Designing a nanobody against an LprI domain protein

The target is the lysozyme inhibitor LprI N-terminal domain-containing protein from Sphingomonadales.

Target sequence: MFILSLALLAASSTAPDPYICLGTTARAIAELREAGREPEARLLAAQSIWLDQVRPAVPGTADASLIEDARISRIDQPRRAFRRDLKRCLAQTPKPAK

Starting nanobody, numbered sequentially along the chain: QVQLVETGGGLVQAGGSLRLSCATSGFTFSNYIMGWYRQAPGKERELVASILRYGITAYADSVKGRFTISRDNAKNTISLEMNSLKPDDTAVYYCNIVGAGSRRPRNWGQGTQVTVSS

Every structure here is predicted, and every verdict on binding is computed from those structures rather than measured.

1. The calculations indicate that A58S is about neutral toward complex formation. In CDR2 of the binder, A58 rests against target V58. Serine keeps that contact, and its hydroxyl adds a hydrogen bond to the backbone of target P59. An added hydrogen bond need not pay, since both partners must give up water to make it. The starting nanobody remains the parent, the best design so far and the one on which replacements are made.

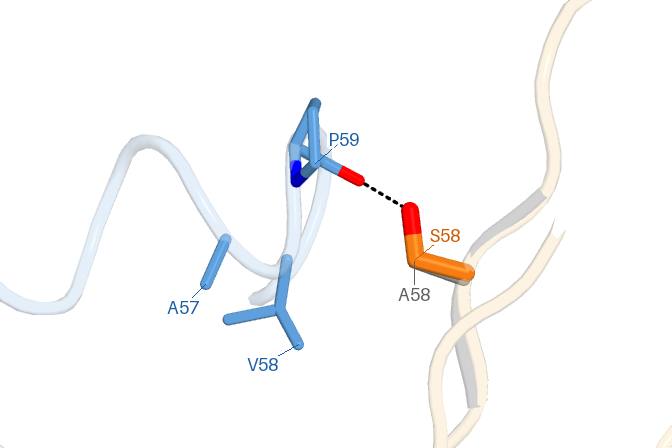
A58S beside target A57, V58 and P59, with the old side chain gray, the new one orange and the target residues blue. In every panel, a dashed line is a polar contact in that particular model; some don't hold up in repeat predictions, and the text doesn't count them.

2. With N31D, the binder is predicted to bind more readily. N31 in CDR1 lies against target I20 and hydrogen-bonds to target R74. Aspartate has nearly the same shape, so it keeps the I20 contact while turning the hydrogen bond into a salt bridge. Adding a complementary charge without disturbing the fit probably explains the gain. N31D is carried forward.

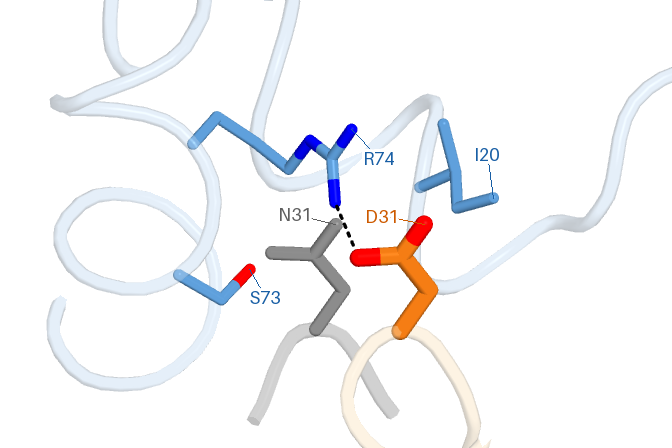
N31D with target I20, S73 and R74.

3. Grafting Y54F+A100G+N107K onto the parent greatly loosens its predicted grip. In the parent, Y54 in CDR2 sits on target I72 and S73, while in CDR3, A100 grazes target Q53 and N107 has no lasting contact. The new design cannot be placed reliably on the target, so there are no contacts to compare and no single replacement can be blamed. The parent stays.

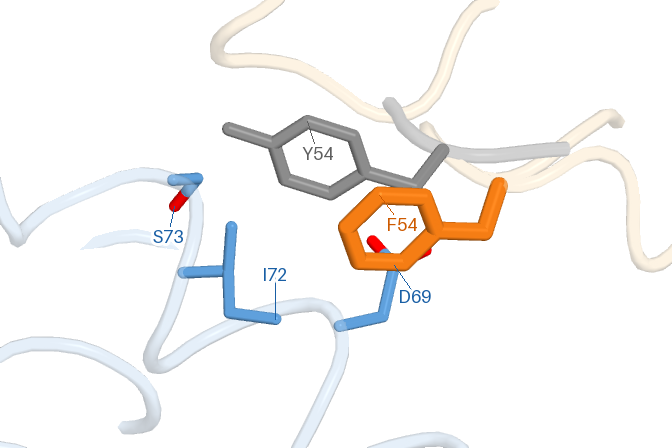
Y54F with target D69, I72 and S73.

4. For Y54F+S102G, the computed change in binding is an increase. F54 keeps the ring's contacts with target I72 and S73 and also reaches D69, while binder I33 gains a contact with target A57. Position 102 in CDR3 has no steady partner before or after. Losing the hydroxyl may let the ring settle better, or glycine may relax its loop, but the effects cannot be separated. The result does suggest that Y54F alone is not the trouble in design 3. Both replacements are carried forward.

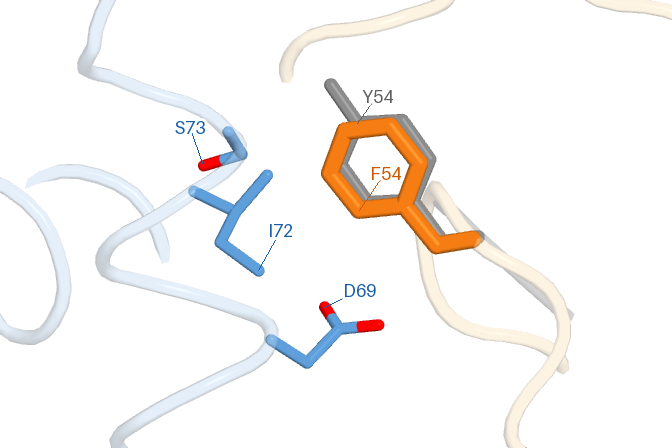
Y54F beside target D69, I72 and S73.

5. The calculations indicate that Y32I+F54Y strongly disfavors complex formation. The parent's Y32, in CDR1, lies across target D17 and I20, and its F54 meets target D69, I72 and S73. After the replacements, no trustworthy complex emerges. Since earlier parents dock with tyrosine at 54, suspicion falls mainly on exchanging the broad ring at 32 for a short, branched side chain. Neither replacement is kept.

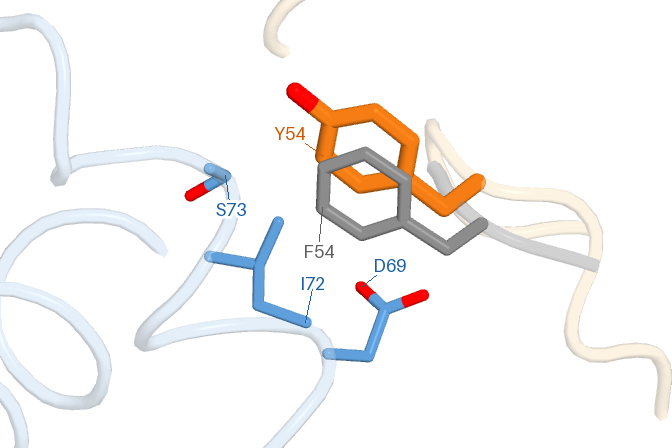
F54Y with target D69, I72 and S73.

6. With D31Y+Y32R+R53K, the binder is expected to bind far less readily. Y31 touches target I20 and R74 but cannot form the salt bridge. R32 retains contact with target D17 and I20 and makes a new salt bridge to D17. In CDR2, K53 keeps the backbone hydrogen bond to target Y19, but loses arginine's packing on that ring and its hydrogen bond to the backbone of target S73. These losses apparently outweigh both the new bridge and the removal of a positive charge from beside target R74. The parent stays.

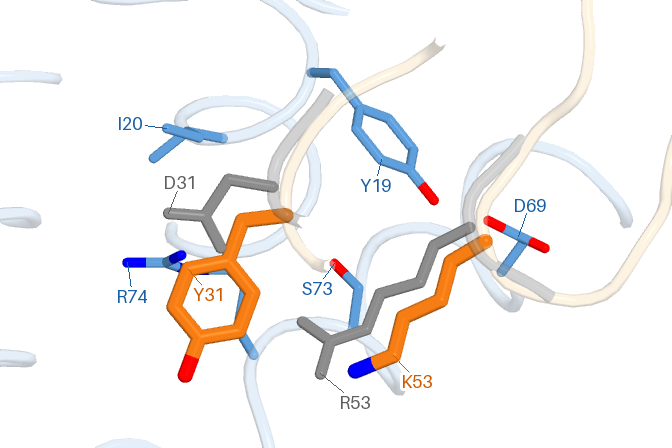
R53K and D31Y with target Y19, I20, D69, S73 and R74.

7. Introducing L52I+A100R+G102L greatly weakens the parent's modelled hold on the target. L52 in CDR2 nestles among target Y19, V58 and D69, whereas binder A100 only brushes target P18 and binder G102 has no stable contact. The design reshapes a well-packed side chain and adds bulk to CDR3 at once. It yields no dependable binding orientation, so the cause is unresolved, and it is dropped.

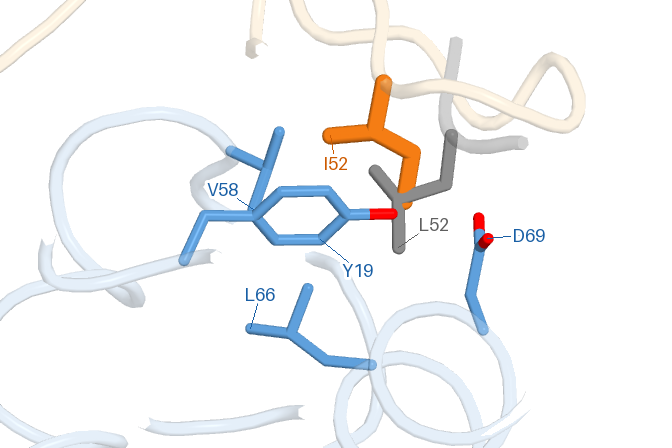
L52I with target Y19, V58, L66 and D69.

8. For S50H+I56R, predicted binding shows a large decrease. In CDR2, the small S50 hydrogen-bonds to the backbone of target A57; histidine instead leans on target V58 and bonds to target T61. Binder I56 touches target S65 and D69, but arginine keeps only S65 and forms no salt bridge with D69. The nanobody shifts, gaining some contacts but separating its Y32, I33 and L52 from target D17, A57 and Y19, respectively. The larger side chains probably push it out of register. Neither is kept.

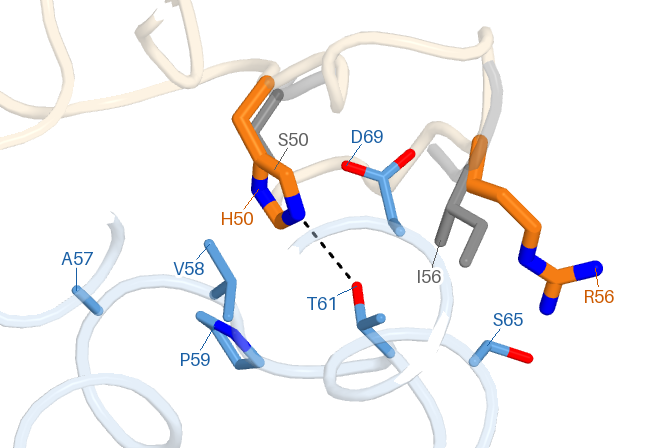
S50H and I56R with target A57, V58, P59, T61, S65 and D69.

9. The calculations indicate that D31W+G55S disfavors complex formation. Tryptophan still lies against target I20 but gives up the salt bridge to target R74, and S55 in CDR2 scarcely reaches target D69. The binder moves, and its CDR3 residues R103, R104 and R106 meet target L9, A10 and L8, the last two through backbone hydrogen bonds. These additions do not seem to repay the lost bridge and the lost contact of binder I33 with target A57. The parent stays.

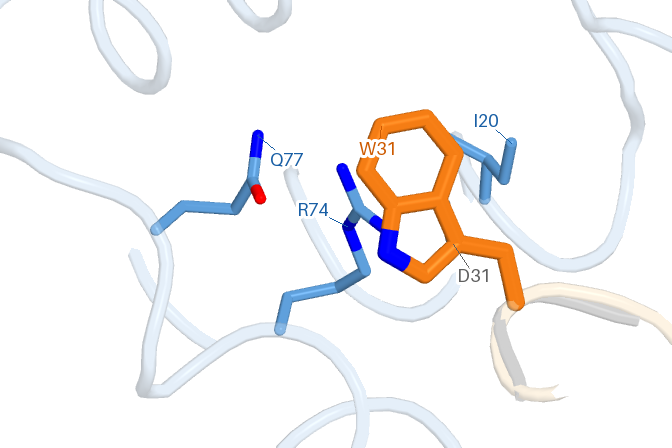
D31W with target I20, R74 and Q77.

10. Carrying G99Y, the binder is predicted to bind much less readily. G99 in CDR3 just grazes target P18, and tyrosine, for all its size, only skims target D17. Binder A100 gains target V54 while binder I33 loses target A57. These modest changes do not explain so large a drop, though the loop may need glycine's backbone freedom. G99 is retained.

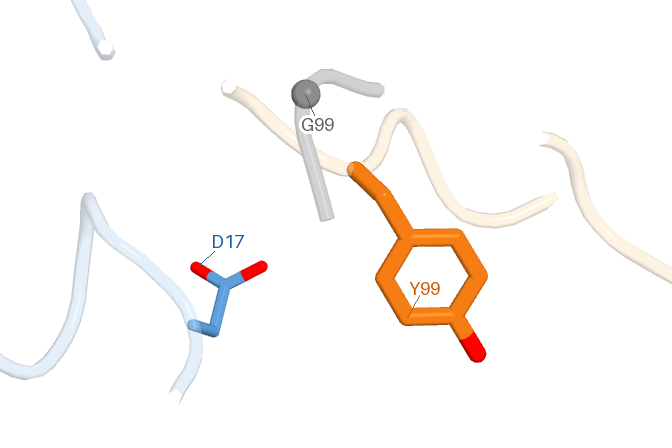
G99Y with target D17.

11. Grafting A58Y onto the parent sharply loosens its computed grip. Tyrosine keeps the contact with target V58 and extends to P59, while binder I33 comes away from target A57. Since serine is tolerated here, size is a plausible problem, although the contacts alone do not show why the cost is so high. Alanine stays.

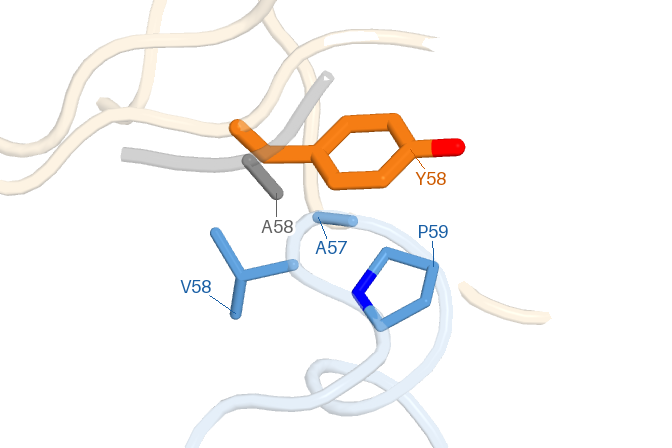
A58Y with target A57, V58 and P59.

12. For Y32L, the expected change in binding is a large decrease. Tyrosine spans target D17 and I20, whereas leucine reaches only D17. Binder I33 also loses target A57, and a new hydrogen bond from the backbone of binder G101 to target Q53 does not make up the difference. This single replacement suggests that position 32 needs the broad aromatic side chain, which fits the designs containing isoleucine and arginine too. Y32 is retained.

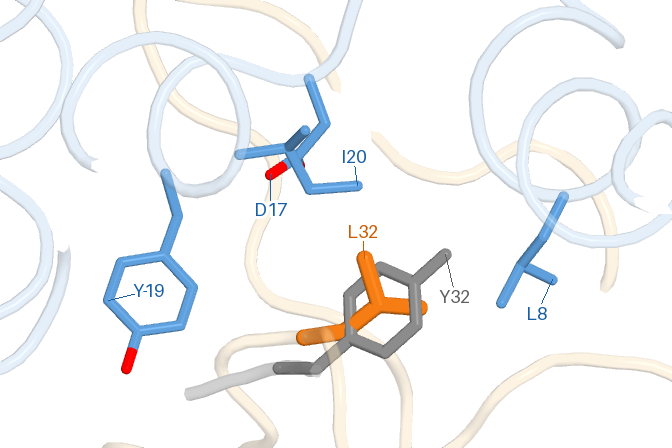
Y32L with target L8, D17, Y19 and I20.

13. The calculations indicate that D31E strongly disfavors complex formation. Glutamate preserves the salt bridge with target R74 but no longer rests on target I20. Elsewhere, binder L52 gains target L66 and binder I33 loses target A57. Charge alone is evidently not enough: aspartate appears to have the length that serves I20 and R74 together. D31 stays.

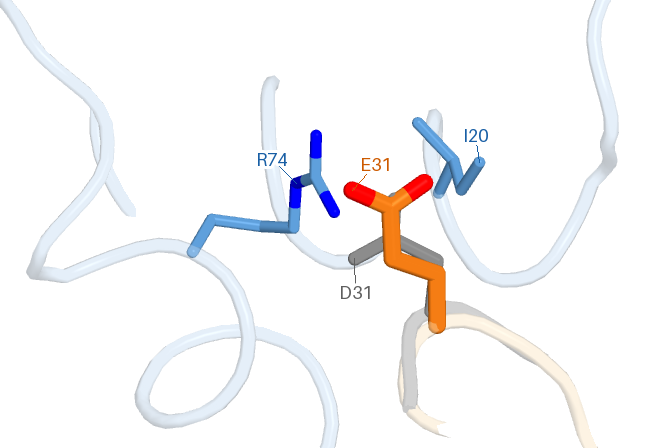
D31E with target I20 and R74.

14. With L52I alone, the binder is modelled to bind far less readily. Leucine contacts target Y19, V58 and D69, but with its isomer the nanobody finds no convincing placement. Isoleucine branches closer to the backbone and probably cannot fill the same space. This replacement would be enough to account for design 7, and L52 is retained.

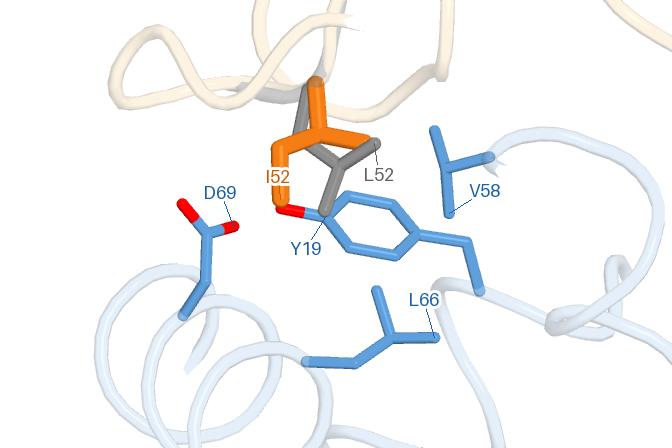
L52I beside target Y19, V58, L66 and D69.

15. Adding Y32I+S50L+R106N to the parent greatly weakens its predicted hold. The replacements remove the ring that covers target D17 and I20, the hydroxyl that bonds to the backbone of target A57, and a CDR3 arginine that brushes target S12. No reliable complex is predicted. The first two losses are the likelier causes, though this design does not separate them. The parent stays.

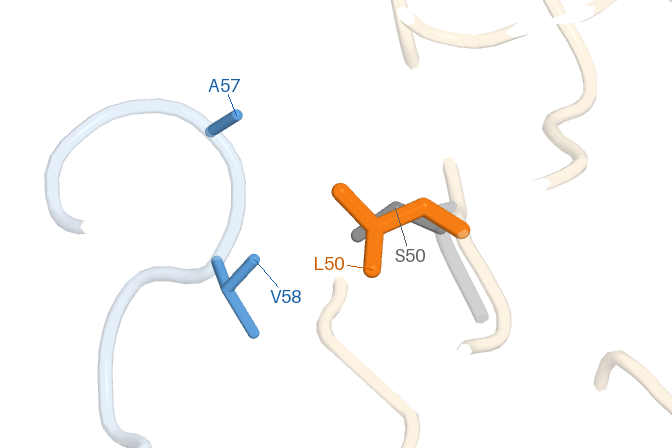
S50L with target A57 and V58.

16. For T57A+G101D+R106K, computed binding increases. In the parent, binder T57 in CDR2 and G101 and R106 in CDR3 make only glancing contact with target T61, Q53 and S12, respectively. None of the new residues touches the target steadily. Binder L52 gains target L66, while binder I33 and I56 lose target A57 and S65. The contacts do not explain the gain, which may come indirectly from loop shape or overall charge. All three replacements are kept.

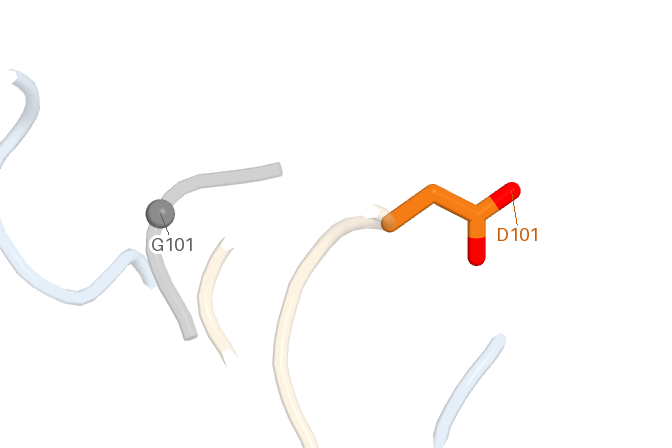
G101D, with the old binder laid onto the new pose and no target residue close enough to be drawn.

Design 16 is the best overall. It carries N31D+Y54F+T57A+G101D+S102G+R106K, has a confidently modelled interface, and is predicted to bind far better than the starting nanobody.

Final sequence: QVQLVETGGGLVQAGGSLRLSCATSGFTFSDYIMGWYRQAPGKERELVASILRFGIAAYADSVKGRFTISRDNAKNTISLEMNSLKPDDTAVYYCNIVGADGRRPKNWGQGTQVTVSS

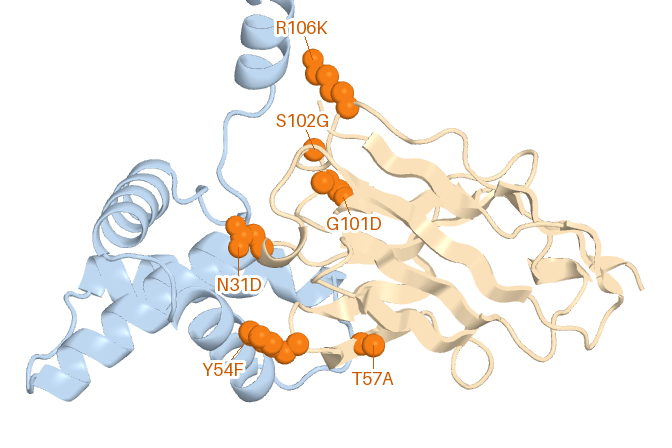
The whole final complex, with the target pale blue, the binder pale orange and the side chains that differ from the start as orange spheres.

Against this target, the predictions favor an interface carried by closely fitted CDR1 and CDR2 residues. In CDR1, they favor aspartate at 31, which pairs with target R74 while resting on target I20, and tyrosine at 32 to cover target D17 and I20. In CDR2, they favor leucine at 52 among target Y19, V58, L66 and D69, and a small residue at 58 beside target V58. On the weaker evidence of combined replacements, they also favor serine at 50 for the backbone of target A57, arginine at 53 for target Y19 and S73, phenylalanine at 54 on target I72 and S73, and isoleucine at 56 against target D69.

The predictions argue against bulky residues at binder positions 58 and 99, against losing the ring at 32, and against even conservative changes of length or branching at 31 and 52. The room for change appears to lie at binder positions with little direct contact, such as 57, 101, 102 and 106, with the fitted core left intact.